Target, a bacterial DUF1653 domain-containing protein: MKVKKGIYKHFKGHTYKVIGIGRHSESLEEFVVYINTEDENDIWLRPEKMFLENVTKDGETFPRFQFIKED
Starting binder, an antibody Fv (heavy chain H:, light chain L:): VH: EVKLVESGPELKKPGETVKISCKASGFYSTNSHMNWVKQAPGKGLKWMGWINTKTGEPTYADDFKGRFAFSLETSASTAYLQINNLKNEDTATYFCARDRENDDPLEYWGQGTTLTVSS VL: DIVMTQAPATLSVTPGDRVSLSCRASQSVSSYLYWYQQKSHESPRLLLKYASTLMSGIPSRFSGSGSGSDFTLTINSVEPEDVGMYYCQNDYGVPATFGGGTKLEIK

Binder residues always carry H: or L:, and residues without a prefix belong to the target. Numbering is sequential along each chain, not an antibody scheme. Everything here is computed: the structures are models, and binding is predicted from a model's interface score, not measured.

The site mixes positive charge (K12, R46, K57, R64) with aromatic surface (F11, Y16, Y34, W44, F65), plus a few acids (E38, D42, E53). In the starting model the heavy chain covers H10 to Y16 and reaches W44 and R46. The light chain sits over M50 to K57, and both chains meet R64.

### Mutant 1: H:Y28T

H:Y28, in CDR-H1, only grazed D42 and W44. H:Y28T binding outlook: likely neutral, as predicted. The threonine had no steady contact with the target. The tyrosine had little to lose, which probably explains the result. The reference stayed as it was.

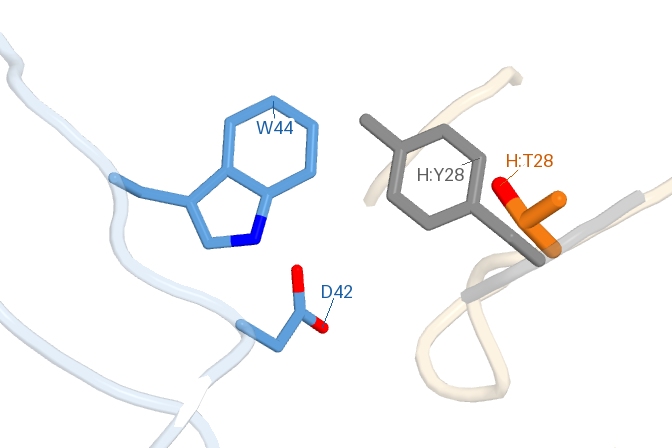
Close-up of H:Y28T with target residues D42 and W44; the old side chain is gray, the new one orange and the target blue. These views use one predicted model apiece and draw its polar contacts as dashes; the text counts only contacts that most of the models share.

### Mutant 2: H:D103Y + L:Y92E

H:D103, in CDR-H3, hydrogen-bonded to H10, lay against H10 and R46, and formed a salt bridge with R64. L:Y92, in CDR-L3, covered N54 and paired backbone to backbone with T56. Carrying both replacements, the binder was predicted to bind worse than the reference, which was kept. H:Y103 touched only H10, while L:E92 made its own salt bridge with R64 but lost the T56 pairing. Losing the acid at H:103 may have hurt, though the pair can't be separated.

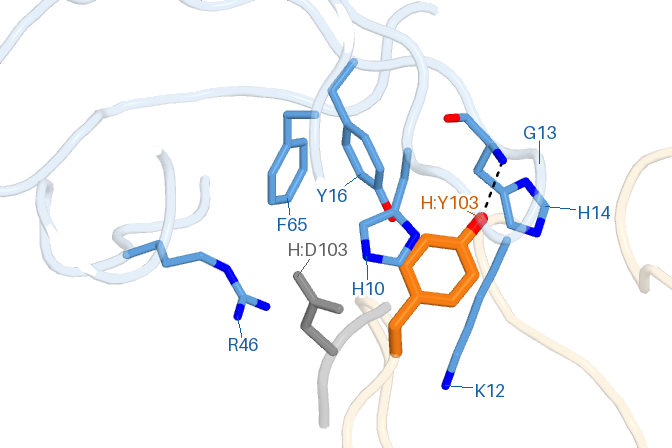
Close-up of H:D103Y with target residues H10, K12, G13, H14, Y16, R46 and F65.

### Mutant 3: L:Y32W

L:Y32, in CDR-L1, rested on M50, E53 and R64, with hydrogen bonds to R64 and the backbone of M50. L:Y32W and predicted binding to the target: direction upward, by a large margin. L:W32 became part of the reference. It gave up those hydrogen bonds, kept the same neighbors and gained a hydrogen bond to E53. Its larger aromatic surface probably suits this patch, though the contacts alone don't account for so large a gain.

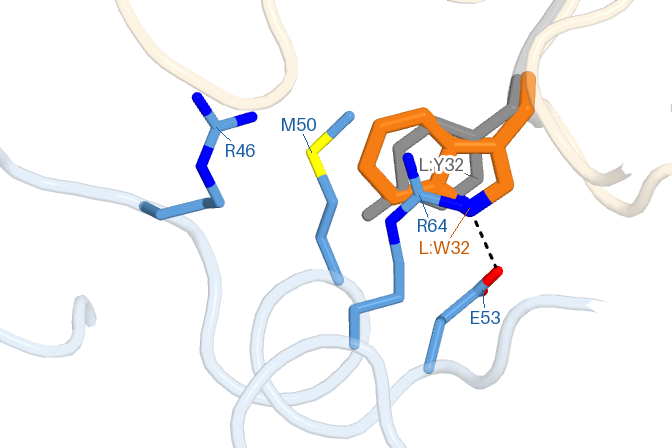
Close-up of L:Y32W with target residues R46, M50, E53 and R64.

### Mutant 4: H:E101S + H:N102A + L:Y92N

H:E101 and H:N102, neighbors in CDR-H3, both hydrogen-bonded to Y16; the first also lay on W44, the second on H10 and H14. L:Y92 covered N54 and T56. The mutant was scored against the reference, and its predicted binding was judged worse, so none of the three was carried forward. H:S101 kept its hydrogen bond to Y16 but not its packing there, H:A102 lost H14, and L:N92 kept the T56 backbone pairing without the ring's contacts. Smaller side chains probably left less contact, but no single one can be blamed.

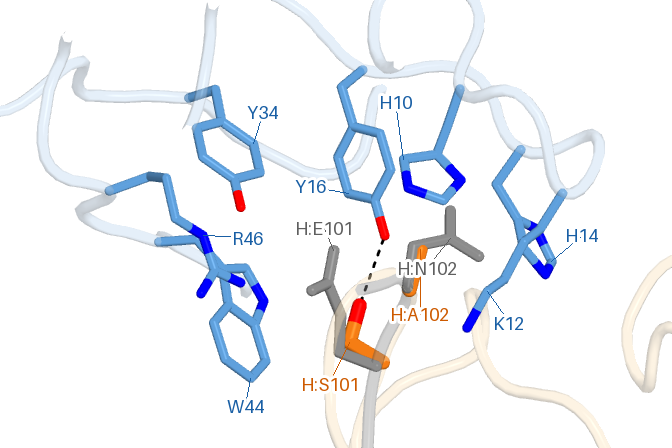
Close-up of H:N102A and H:E101S with target residues H10, K12, H14, Y16, Y34, W44 and R46.

### Mutant 5: H:D103I + L:Y50L + L:D91E

H:D103 still held H10 and R64. L:Y50, in CDR-L2, hydrogen-bonded to R46 and lay on M50, while L:D91, in CDR-L3, formed a salt bridge with R64. The binder bearing all three was predicted to stick to the target worse than the reference, which was kept. H:I103 found greasy neighbors in Y34 and F65, L:L50 kept only M50, and L:E91 moved its salt bridge to K12. Both acidic contacts with R64 were gone, a plausible cost, but the replacements came together.

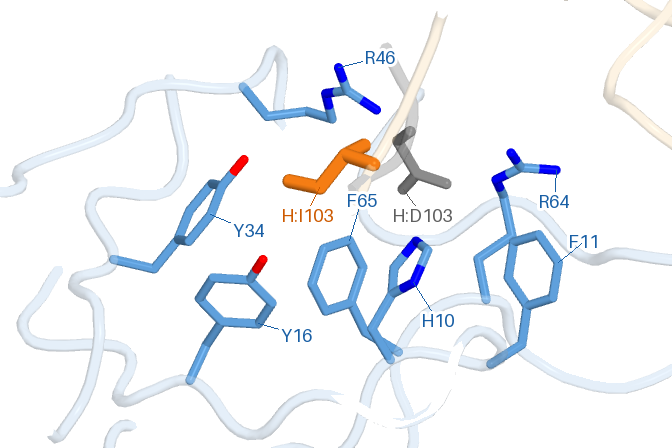
Close-up of H:D103I with target residues H10, F11, Y16, Y34, R46, R64 and F65.

### Mutant 6: H:H33D + H:E101H

H:H33, in CDR-H1, contacted K12 and H14, and H:E101 contacted Y16 and W44. With both replacements in place, the binder was predicted to outperform the reference, and both were carried forward. H:D33 kept a hydrogen bond to H14. H:H101 lay across Y16, Y34 and W44 and hydrogen-bonded to Y34. An aromatic ring among aromatic residues is a reasonable explanation, but the share owed to each replacement is unknown.

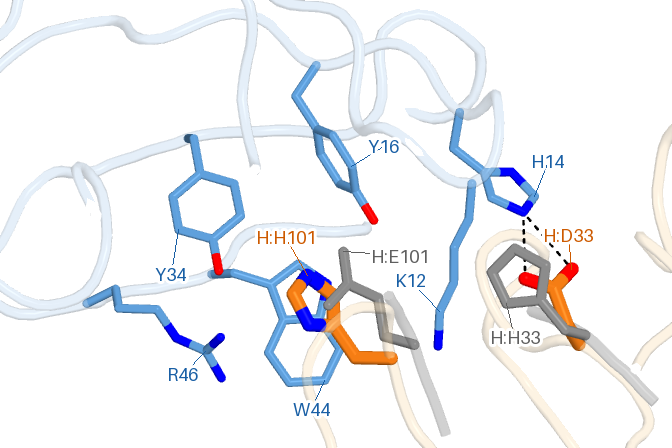
Close-up of H:E101H and H:H33D with target residues K12, H14, Y16, Y34, W44 and R46.

### Mutant 7: H:Y28T + H:R100Q + L:S31N

Of these three, only H:R100, in CDR-H3, had a steady contact, lying against W44. Binding outlook for the trio: likely neutral, as predicted, so the reference stood. H:Q100 merely brushed W44, and the other two still touched nothing steadily. The R100 contact probably contributes little, unless small effects canceled out.

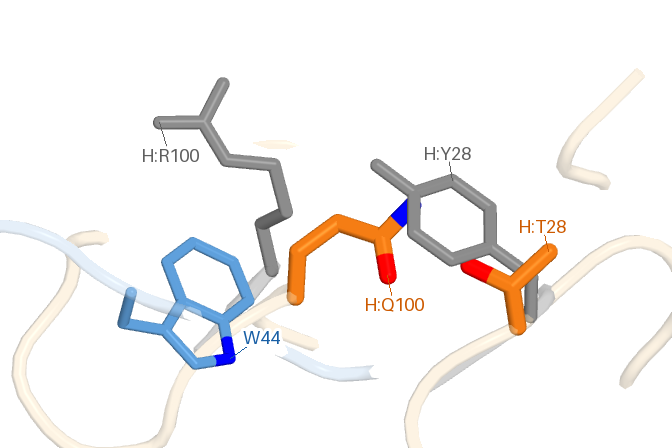
Close-up of H:R100Q and H:Y28T with target residue W44.

### Mutant 8: H:T30I + H:D104H + L:Y92L

H:T30 hydrogen-bonded to N36, H:D104 formed a salt bridge with R46, and L:Y92 covered N54 and T56 beside its backbone pairing. Carrying these replacements, the binder was predicted to bind like the reference, which was left unchanged. H:I30 moved onto E38, H:H104 onto F11 and K12, and L:L92 kept only the backbone pairing. H:D33 gained a salt bridge with K12, which may have offset the one lost at R46.

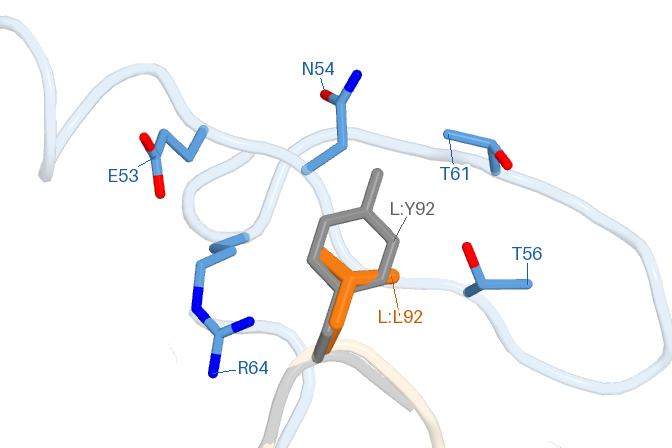
Close-up of L:Y92L with target residues E53, N54, T56, T61 and R64.

### Mutant 9: H:N102P + H:L106M + L:G93A

H:N102 hydrogen-bonded to H10 and Y16 and lay against H10 and H14. H:L106 had no steady contact, and L:G93 only skimmed T56. This trio and predicted binding to the target: direction upward. All three joined the reference. H:P102 covered H10, K12, H14 and Y16, with a backbone hydrogen bond to K12, and L:A93 settled against T56. Added nonpolar contact may have helped, but the gain can't be assigned to one replacement.

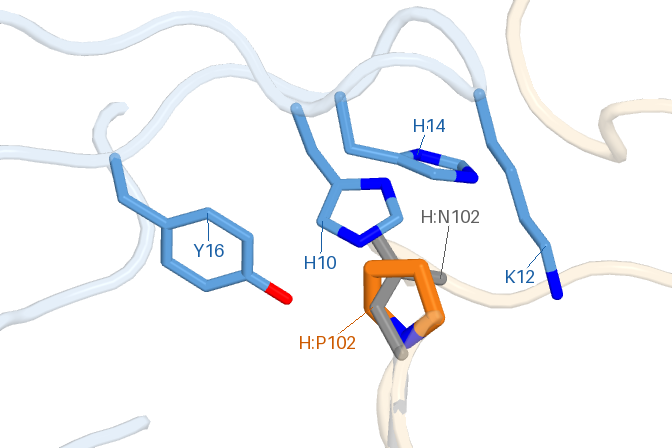
Close-up of H:N102P with target residues H10, K12, H14 and Y16.

### Mutant 10: H:S29H + H:D103Y + L:D91K

H:S29 only skimmed N36 and D42, while H:D103 and L:D91 both formed salt bridges with R64. The mutant was scored against the reference, and its predicted binding was judged far worse; the reference stayed. H:Y103 turned to W44, and L:K91 sat near K12. Two acids facing R64 were lost and a positive charge was placed by another, which likely explains much of the drop.

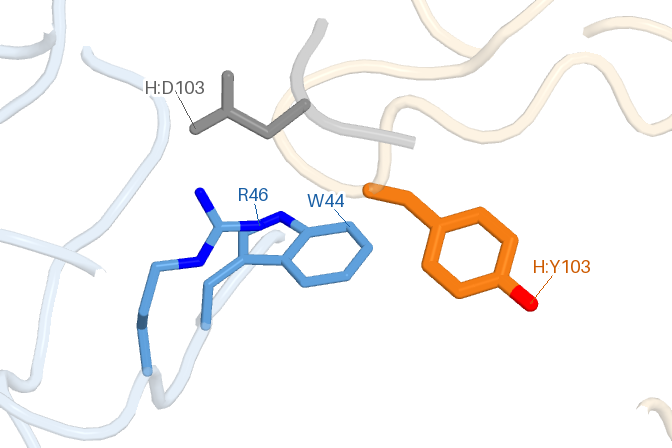
Close-up of H:D103Y, the old binder laid onto the new pose, with target residues W44 and R46.

### Mutant 11: H:S29Y + H:D33W

H:S29 still made only slight contact, while H:D33 hydrogen-bonded to H14 and lay against it. The binder bearing both was predicted to stick to the target far worse than the reference, which was kept. H:Y29 covered D42, and H:W33 still touched H14. Swapping a small acid for a bulky ring near K12 and H14 may be unfavorable, but the contacts don't explain the size of the loss.

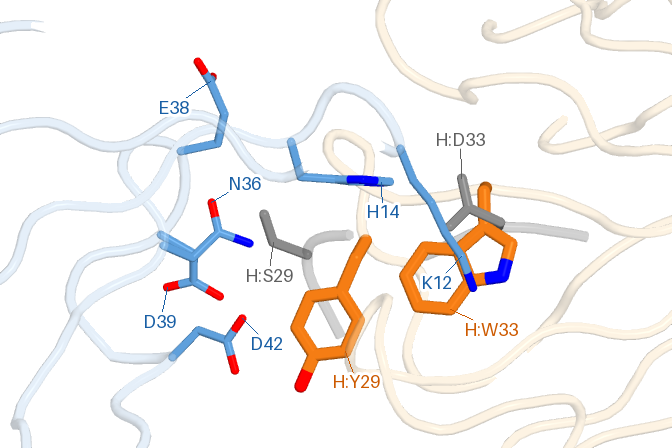
Close-up of H:D33W and H:S29Y with target residues K12, H14, N36, E38, D39 and D42.

### Mutant 12: H:H101Y

H:H101 now lay against Y16, Y34, W44 and F65, with hydrogen bonds to Y34 and R46. With H:H101Y in place, the binder was predicted to underperform the reference, so the histidine stayed. H:Y101 kept W44 and R46 but lost Y16, Y34 and F65. An aromatic ring alone seems not to be enough; the larger tyrosine probably fits this pocket less well.

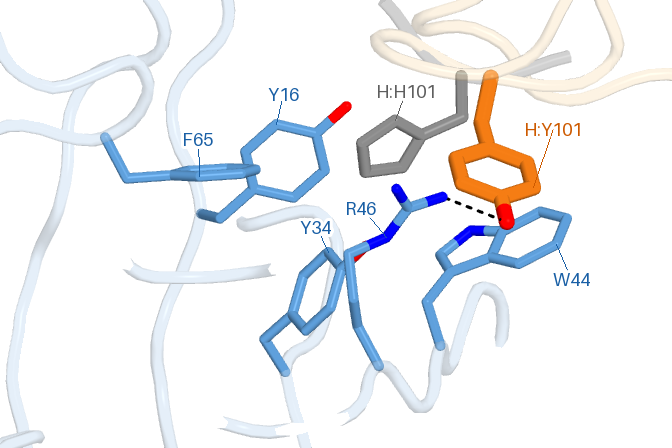
Close-up of H:H101Y with target residues Y16, Y34, W44, R46 and F65.

### Mutant 13: H:S32H + L:W32Q + L:A93Q

H:S32 just reached H14, L:W32 covered M50, E53 and R64, and L:A93 lay on T56. Binding outlook for the trio: likely negative, and strongly so, as predicted. The reference was kept. H:H32 and L:Q93 held similar contacts to before, but L:Q32 only skimmed E53 and R64. Loss of the tryptophan's aromatic surface is the likeliest cause, though not an isolated one.

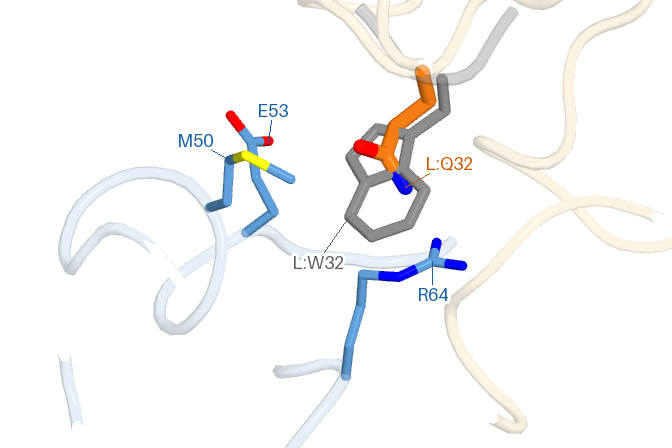
Close-up of L:W32Q with target residues M50, E53 and R64.

### Mutant 14: L:Y50F

L:Y50 hydrogen-bonded to R46 and lay on M50. Carrying L:Y50F, the binder was predicted to bind like the reference, which kept its tyrosine. L:F50 stayed on M50 without the hydrogen bond, so that bond probably adds little here.

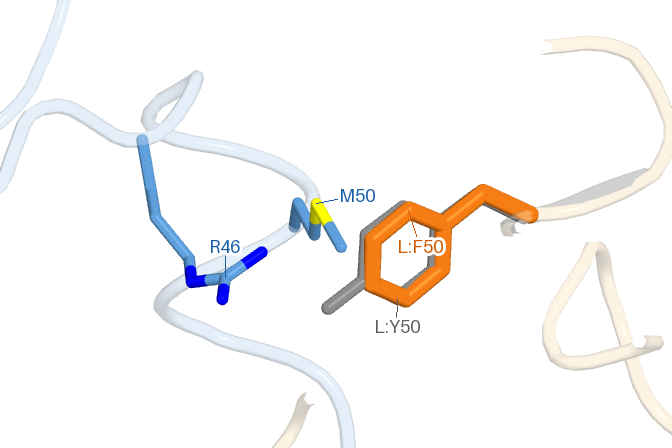
Close-up of L:Y50F with target residues R46 and M50.

### Mutant 15: H:S32Y + L:V94L

H:S32 grazed H14. L:V94, in CDR-L3, lay against F11 and K57 and paired backbone to backbone with T56. This pair and predicted binding to the target: direction downward, and the reference stood. H:Y32 gained nothing steady, while L:L94 kept K57 and T56 but lost F11. That lost nonpolar contact may matter, though H:S32Y could share the blame.

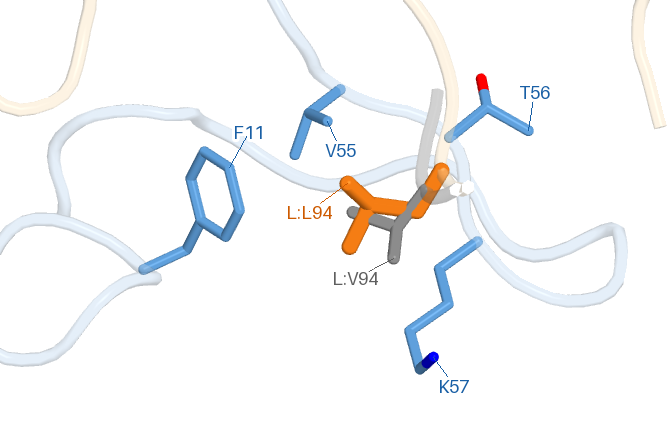
Close-up of L:V94L with target residues F11, V55, T56 and K57.

### Mutant 16: L:V94D

L:V94 made the same contacts with F11, K57 and T56. The mutant was scored against the reference, and its predicted binding was judged far worse, so valine remained. L:D94 kept only a backbone hydrogen bond to K57. A charged side chain probably can't replace nonpolar contact beside F11, even with a lysine nearby.

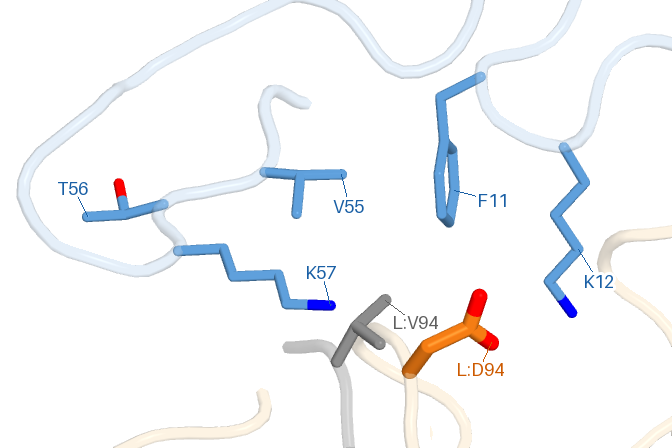
Close-up of L:V94D with target residues F11, K12, V55, T56 and K57.

### The final design and what this target wants

The best design carried L:Y32W, H:H33D, H:E101H, H:N102P, H:L106M and L:G93A, and was predicted to bind far better than the start.

Final binder: VH: EVKLVESGPELKKPGETVKISCKASGFYSTNSDMNWVKQAPGKGLKWMGWINTKTGEPTYADDFKGRFAFSLETSASTAYLQINNLKNEDTATYFCARDRHPDDPMEYWGQGTTLTVSS VL: DIVMTQAPATLSVTPGDRVSLSCRASQSVSSWLYWYQQKSHESPRLLLKYASTLMSGIPSRFSGSGSGSDFTLTINSVEPEDVGMYYCQNDYAVPATFGGGTKLEIK

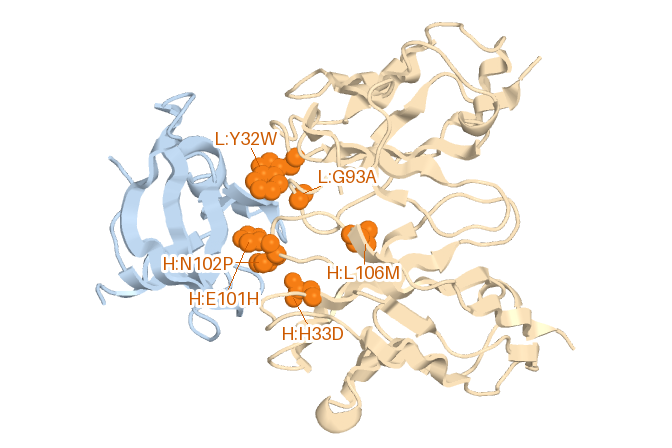
The whole final complex, with the target pale blue, the binder pale orange and the side chains that differ from the start as orange spheres.

The predictions favor a broad aromatic at L:32, over M50, E53 and R64; tryptophan there has the clearest support. They favor a small nonpolar residue at L:94, against F11 and K57, and argue firmly against an acid. At H:101, among Y16, Y34, W44 and R46, histidine is preferred to tyrosine.

Other lessons are less certain because replacements came together. Acids at H:103 and L:91 seem to suit R64, and every mutant that replaced either was predicted to be worse. Aspartate at H:33 and proline at H:102 arrived in improved combinations, and a bulky aromatic at H:33 looks risky. H:28 appears tolerant, as does L:50 if its ring is kept. Overall, the predictions favor keeping acids near R64, nonpolar surface by F11 and M50, and added positive charge away from K12.